# Mutating a minibinder against a DNA-binding transcriptional regulator

Target, a DNA-binding transcriptional regulator or one domain of it: MELEKLPLEQRVEQMKHTRLRPKDAAALFRVTRQALYKWMKDPEMAFPRPQKVNKNYAFWIEYDLRTWAETKGIDLTGPTK

Starting binder: MSKRERFLSKQALRLVERAGKNPEIMKALSPKSRAAIPRLRNLLKSGRKPKSKKERREVSRAFDEILFLFRIAGLAKGFNTKELARFFNKFIQ

The predicted pose of the binder on its target:
Amino acid sequence: MELEKLPLEQRVEQMKHTRLRPKDAAALFRVTRQALYKWMKDPEMAFPRPQKVNKNYAFWIEYDLRTWAETKGIDLTGPTK
Amino acid sequence: MSKRERFLSKQALRLVERAGKNPEIMKALSPKSRAAIPRLRNLLKSGRKPKSKKERREVSRAFDEILFLFRIAGLAKGFNTKELARFFNKFIQ
């Protein structure tokens, strides 16, 4: 029995509608929130800037973070432990 | 231009051309990235630099999305996506 793969478009739409707060974004990369902010300041990393609703609420779109990771060769598939 | 850079340039162009011919990839691309493909292709063919910061951002985003989409779709076989990303970042400035 073969498992059906989700169509690429559906996988991408899920990622485009997934908001990652700083804690969740840091967990995705297995780093601290401080490291993410350092990445935003580092011109070579050029980590994406978050969308801000207000001073205390910022998020990234998962698709944007995974796209950025690809440009840096960071593999986010599988368990990271 | 080194032989390696010329090879990577041709591979980047091949990747972009394959993306443009793949309906599943085209559907998954953001609309702005989809619209940027002709300009991205032309820049890679000519070796010309983007004319503005806006053009640079748009074609860079399109290339980044293509790399990611090919990897998660299982279509990146035969491409060194890390090398292509590094090449393109230098190519575009």

All structures and binding changes here were computed, not measured in the lab.

## Step 1: I25Y, D64K and E65F

The binder bearing I25Y, D64K and E65F was predicted to engage the target far less tightly than the starting design. Originally, binder I25 grazed target L8, while in helix 4, binder D64 rested against target T71 and binder E65 hydrogen-bonded to target Y63. Phenylalanine cannot make that bond, a possible cost, but the variant could not be placed reliably.

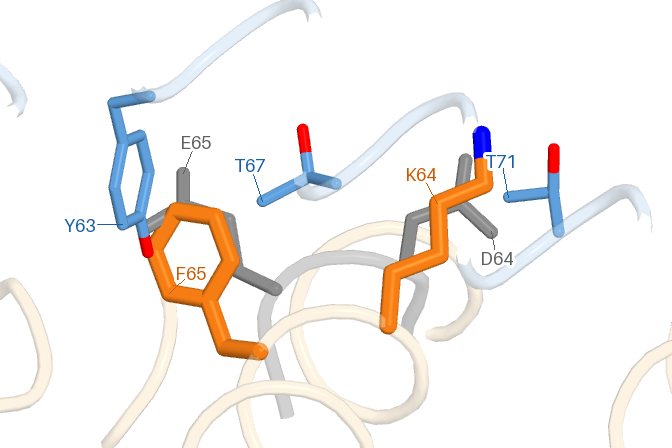
D64K and E65F near target Y63, T67 and T71, with old side chains gray, new ones orange and target residues blue. Throughout, dashed lines are the polar contacts of just the one model drawn; the text follows the consensus of the predictions, so the two can differ.

## Step 2: F68W and T81K

F68W and T81K, when placed in the running best, shifted predicted binding very unfavorably. Binder F68 had nestled among target M15, Y63, R66, T67 and E70, while binder T81, in helix 5, skimmed target E70. No dependable complex emerged, perhaps because tryptophan was too large for that site.

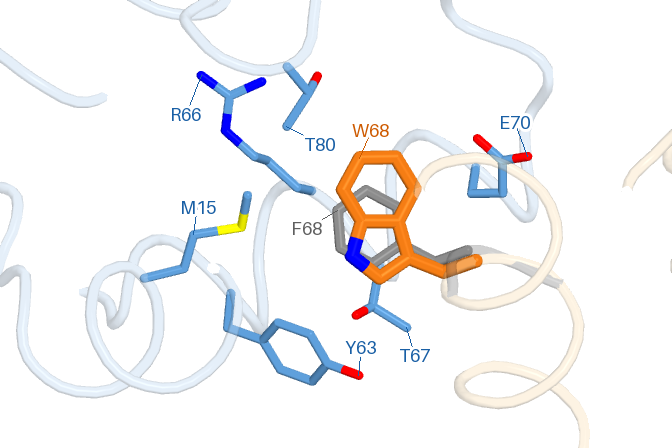
F68W with target M15, Y63, R66, T67, E70 and T80.

## Step 3: E24F, E65Y and R71L

E24F, E65Y and R71L in the binder greatly weakened modelled binding. Three charged side chains disappeared: binder E24 had hydrogen-bonded to the backbone of target L8, binder E65 to target Y63, and binder R71 had formed a salt bridge with target E70. With the new pose uncertain, no single loss could be blamed.

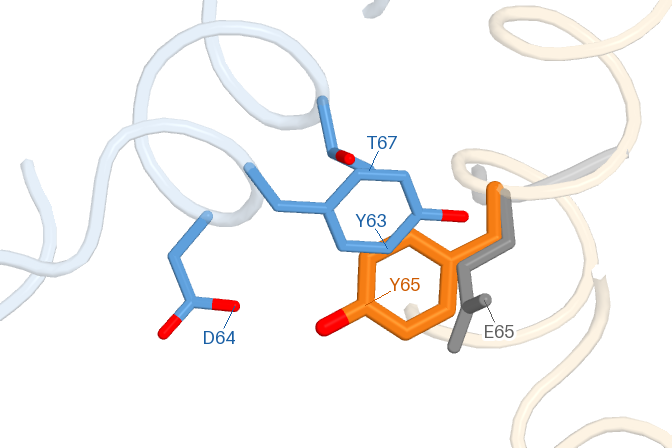
E65Y laid onto the earlier pose, with target Y63, D64 and T67.

## Step 4: E24M, F68Y and T81H

Once E24M, F68Y and T81H were in the sequence, predicted affinity was about unchanged, and they were not kept. Binder M24 still touched target L8 without the hydrogen bond, binder Y68 retained phenylalanine's partners, and binder H81 gained a hydrogen bond to target E70. Gain and loss may have cancelled.

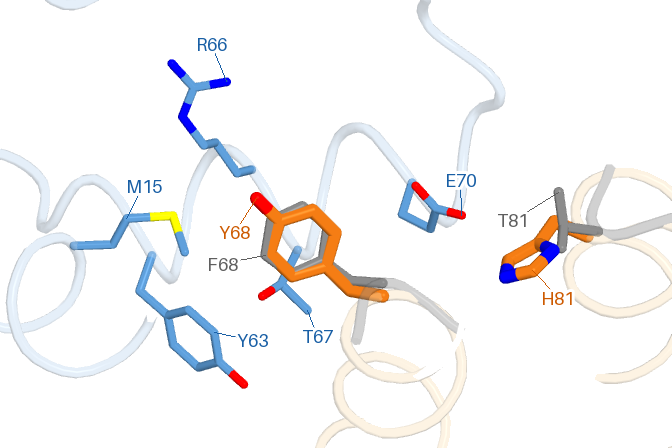
F68Y and T81H with target M15, Y63, R66, T67 and E70.

## Step 5: R61H, L67Y and A85Y

The binder carrying R61H, L67Y and A85Y was expected to hold the target far less tightly than the running best. Binder R61 had paired with target D64, and binder L67 and A85 had lain against target E70 and T71, respectively. Lost charge or crowding by the tyrosines might explain why no credible pose appeared.

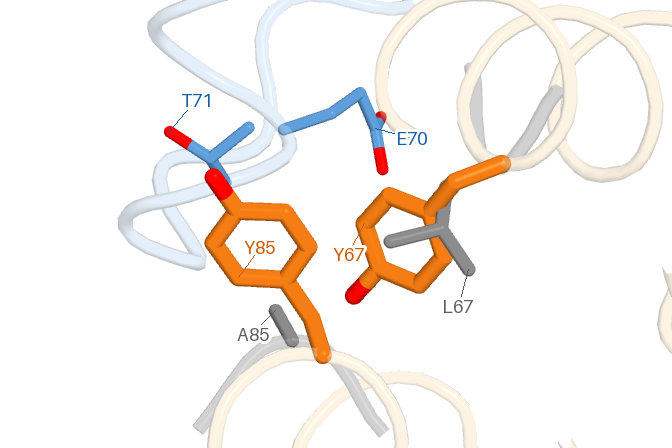
A85Y and L67Y beside target E70 and T71.

## Step 6: L69A and R71I

Placing L69A and R71I in the running best moved computed binding sharply for the worse. Binder L69 had only brushed target L8, V12 and Y63, but may have supported the binder's own packing. Isoleucine also could not replace binder R71's salt bridge to target E70. The new contacts were unresolved.

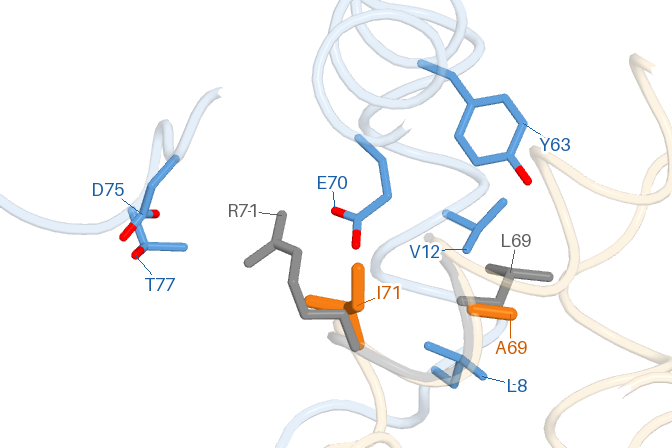
R71I and L69A laid onto the earlier pose, with target L8, V12, Y63 and E70.

## Step 7: L69Q and R71A

L69Q and R71A in the binder severely weakened predicted binding. Again no trustworthy pose formed. Polar glutamine may substitute poorly for leucine's hydrophobic bulk, although the simultaneous removal of the charge facing target E70 confounded that reading.

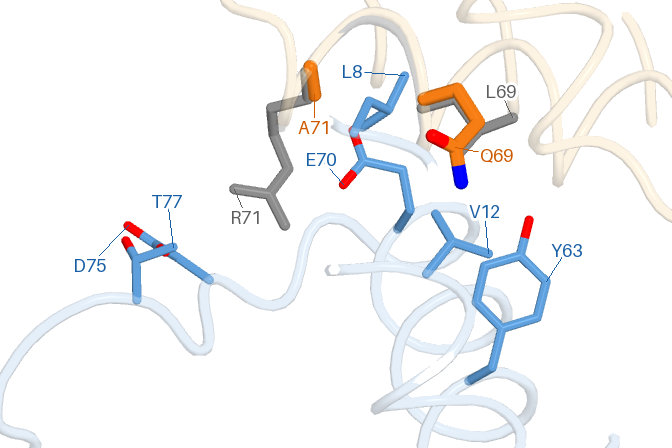
R71A and L69Q laid onto the earlier pose, with target L8, V12, Y63 and E70.

## Step 8: P38D and K82R

With P38D and K82R in the sequence, predicted affinity was higher, and this became the running best. Binder position 38, in helix 3, had no steady target contact before or after. In helix 5, binder R82 lay against target G73 as lysine had, and neighboring binder T81 gained a hydrogen bond to target E70. That bond may have helped, but neither mutation was tested alone.

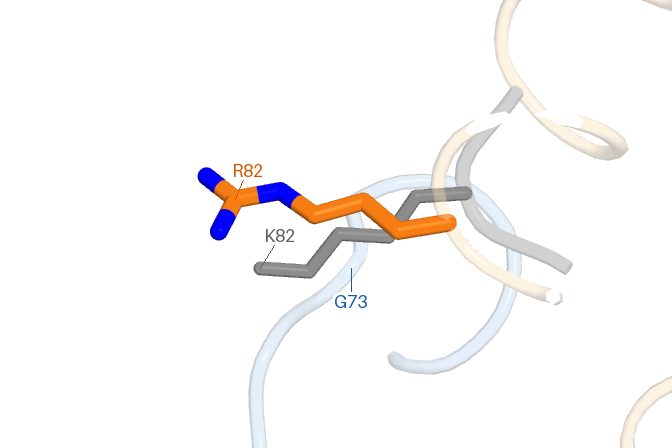
K82R beside target G73.

## Step 9: K21N, A28V and R39S

The binder bearing K21N, A28V and R39S was predicted to engage the target less tightly than the running best. In helix 2, binder V28 added target E9 to alanine's contacts, while binder positions 21 and 39 still lacked steady target partners. Elsewhere, binder R61 lost its salt bridge to target D64, though the contacts did not settle the cause.

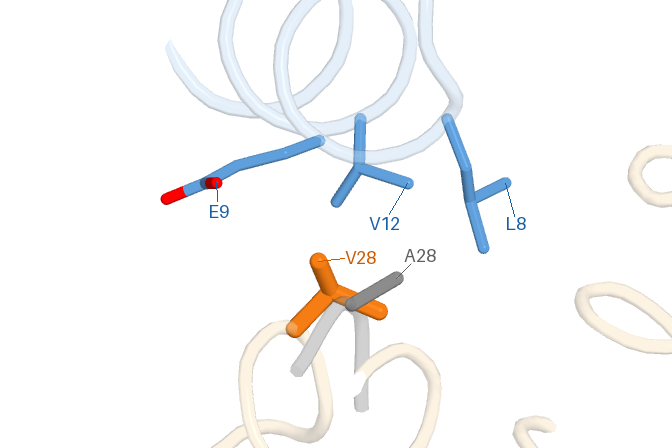
A28V with target L8, E9 and V12.

## Step 10: E24L, A28Q and R82S

E24L, A28Q and R82S, added to the running best, shifted modelled binding very unfavorably. Binder A28 had sat against target L8 and V12, where glutamine may be too long or polar. Serine also shortened the side chain that had met target G73, whereas binder E24 had only grazed target L8. The variant found no convincing placement.

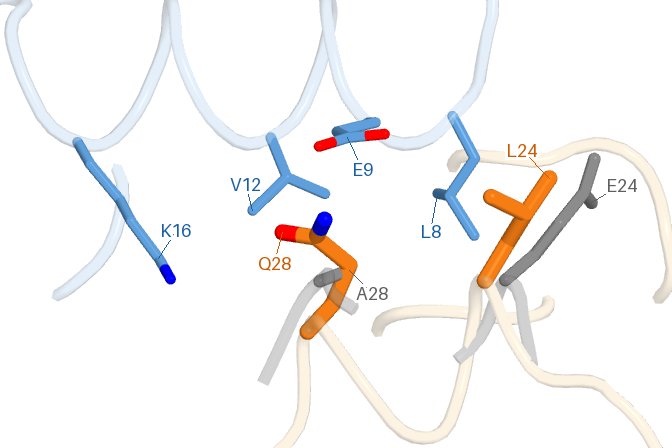
A28Q and E24L with target L8, E9, V12 and K16.

## Step 11: E65P and A73L

E65P and A73L in the binder greatly weakened computed binding, leaving the pose undetermined. Proline cannot reproduce binder E65's hydrogen bond to target Y63 and may have distorted helix 4. Leucine may have crowded the spot where binder A73 met target L8.

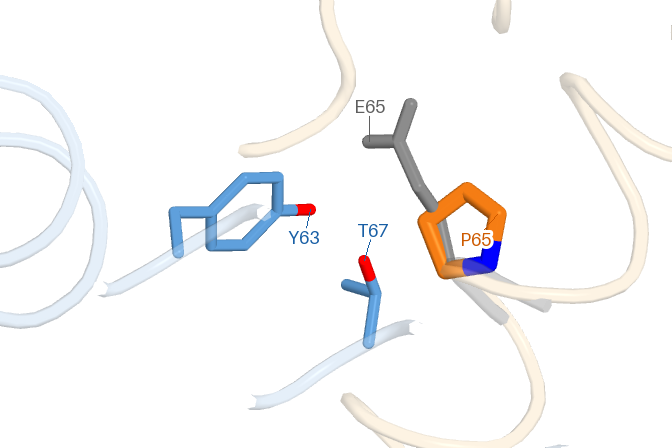
E65P laid onto the earlier pose, with target Y63 and T67.

## Step 12: F68M and L69V

Once F68M and L69V were present, predicted affinity was much lower. Binder M68 kept only target Y63 and R66 as partners, and binder position 69 switched from target Y63 to L8. Although binder I72 reached target M15, binder A28 lost its backbone hydrogen bond to target K16, and binder R61 its salt bridge. Helix 4 may have seated differently.

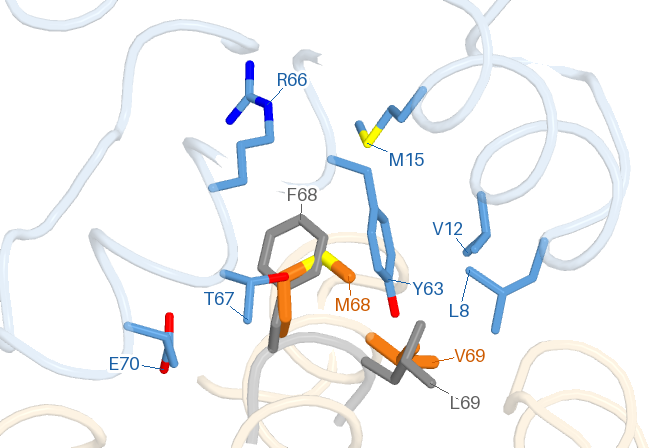
F68M and L69V with target L8, V12, M15, Y63, R66, T67 and E70.

## Step 13: L29F and A73Y

The binder carrying L29F and A73Y was expected to grip the target far less tightly than the running best. Binder L29, in a loop, had skimmed target K16, and binder A73 had abutted target L8. No reliable pose remained. As with A73L, space at position 73 seemed limited, though a second mutation accompanied each attempt.

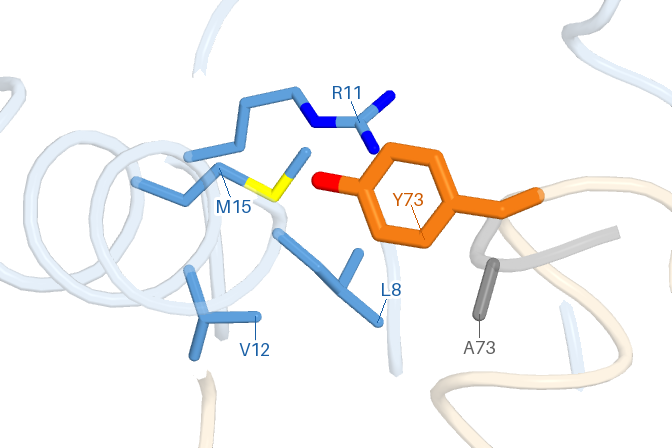
A73Y with target L8, R11, V12 and M15.

## Step 14: A28V and D64G

A28V and D64G, when placed in the running best, shifted predicted binding favorably, and both were carried forward. Binder V28 touched target L8, E9 and V12 but lost the backbone bond to target K16. Binder G64 only grazed target T67, E70 and T71, and binder R61 lost its salt bridge. Meanwhile, binder R82 gained a salt bridge to target D75, and binder N89 hydrogen-bonded to the backbone of target T71.

Removing an acid near target E70 may have let helix 5 settle closer. Since A28V also appeared in step 9, valine alone could not be credited.

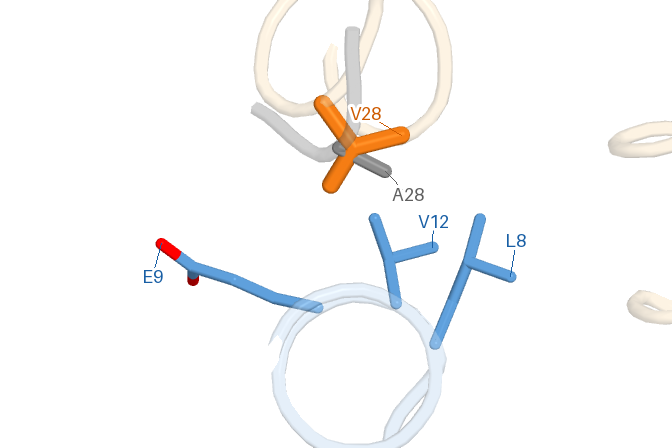
A28V beside target L8, E9 and V12.

## Step 15: R39T and L67I

R39T and L67I in the binder left modelled binding about as it was and were not retained. Binder position 39 still made no steady contact, and binder I67 met target E70 as leucine had, although binder R71 lost its packing there. Similar hydrophobic bulk apparently sufficed.

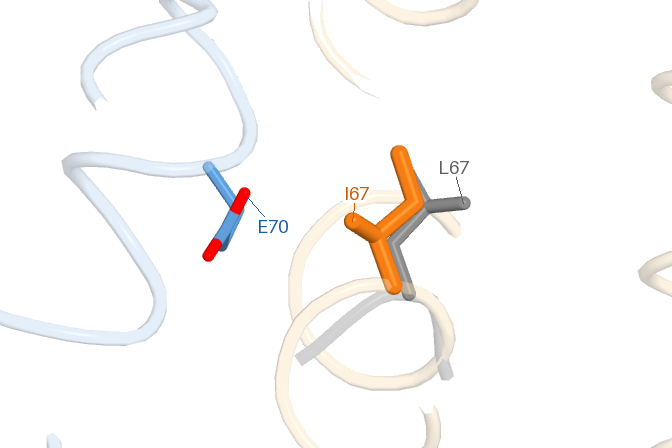
L67I beside target E70.

## Step 16: E24N, F68L and R71I

With E24N, F68L and R71I in the sequence, predicted affinity was essentially unchanged, so the running best stood. Binder N24 loosened from target L8, binder L68 lost target M15, and binder I71 gave up the salt bridge to target E70. In possible compensation, binder R61 regained target D64 and touched target T67, while binder I72 leaned on target R11. Neither the ring at 68 nor the charge at 71 appeared indispensable here.

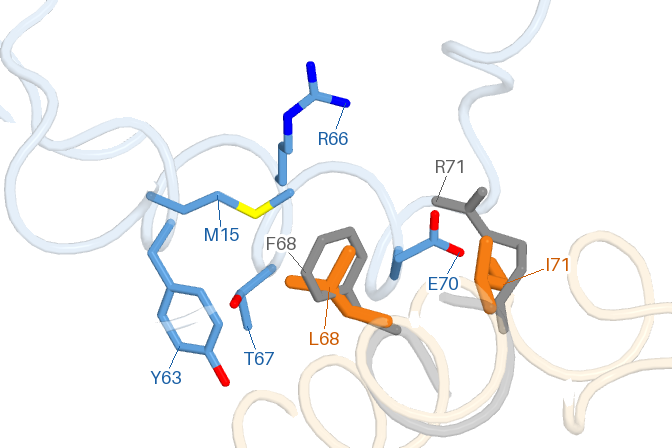
F68L and R71I with target M15, Y63, R66, T67 and E70.

## Step 17: S60T, F68L and I72E

The binder bearing S60T, F68L and I72E was predicted to engage the target more tightly and became the running best. Binder T60 pressed against target T71, which serine had only brushed, and binder L68 retained target Y63, R66 and E70. Binder E72 traded target L8 for M15 and added a salt bridge to target R11 alongside the existing backbone bond. Binder V28 and R61 recovered their bonds to target K16 and D64, respectively.

Pairing glutamate with arginine plausibly helped, and the smaller leucine may have made room near target M15, but neither effect was isolated.

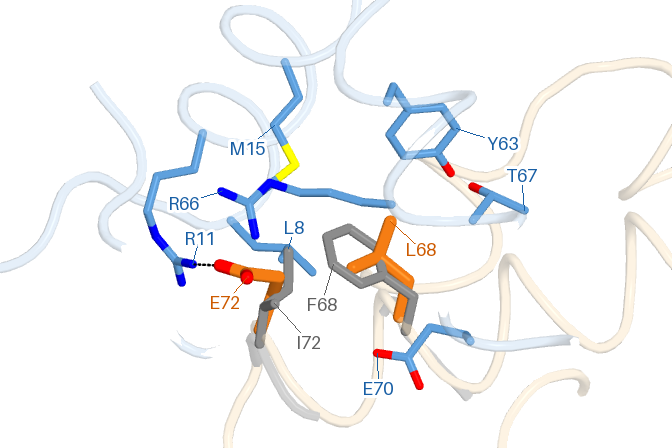
F68L and I72E with target L8, R11, M15, Y63, R66, T67 and E70.

## Step 18: E72Q and A85F

Introducing E72Q and A85F into the running best shifted computed binding unfavorably. Binder Q72 kept target M15 but replaced the salt bridge to target R11 with a hydrogen bond. Binder F85 made fuller contact with target E70 and T71 than alanine had. The lost charge pairing may have outweighed that extra packing.

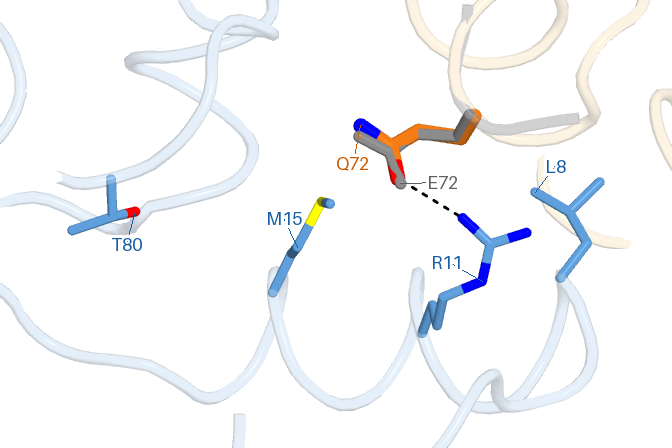
E72Q with target L8, R11, M15 and T80.

## The resulting design

The overall best came from step 17 and carried A28V, P38D, S60T, D64G, F68L, I72E and K82R. Its predicted binding was far stronger than the starting design's.

Final binder: MSKRERFLSKQALRLVERAGKNPEIMKVLSPKSRAAIDRLRNLLKSGRKPKSKKERREVTRAFGEILLLFREAGLAKGFNTRELARFFNKFIQ

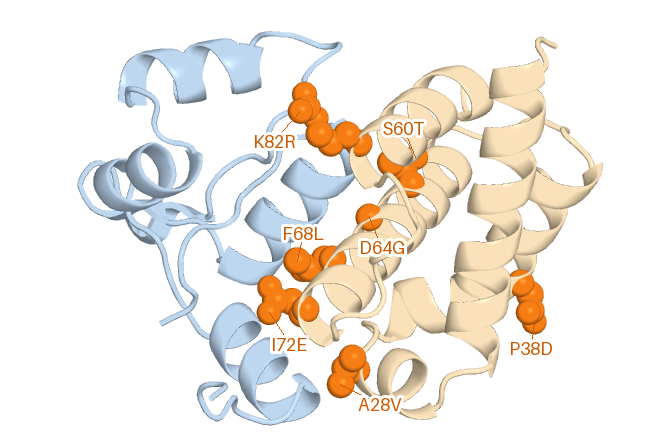
The final complex, with the target pale blue, the binder pale orange and side chains that differ from the start as orange spheres.

## What this target wants from a binder

The predictions favored an interface centered on helix 4, with hydrophobic packing flanked by complementary charges. Binder L67 and L68 together covered target Y63, R66 and E70, and binder E65 hydrogen-bonded to target Y63. An acid at binder position 72 paired with target R11. Binder R61 and R71 paired with target D64 and E70, though each of those two bridges was sometimes dispensable.

Around that center, the predictions favored compact binder residues: valine at 28 against target V12, threonine at 60 against target T71, glycine at 64, and alanine at 73 against target L8. Polar binder residues held the edges, with K27 meeting target E9, and R82 and N89 bonding to the backbone of target G73 and T71.

The predictions disfavored designs that replaced binder E65 or L69, enlarged A73, or introduced W68, Q28 or Q72. Because every step combined mutations, these preferences remain inferences about individual positions.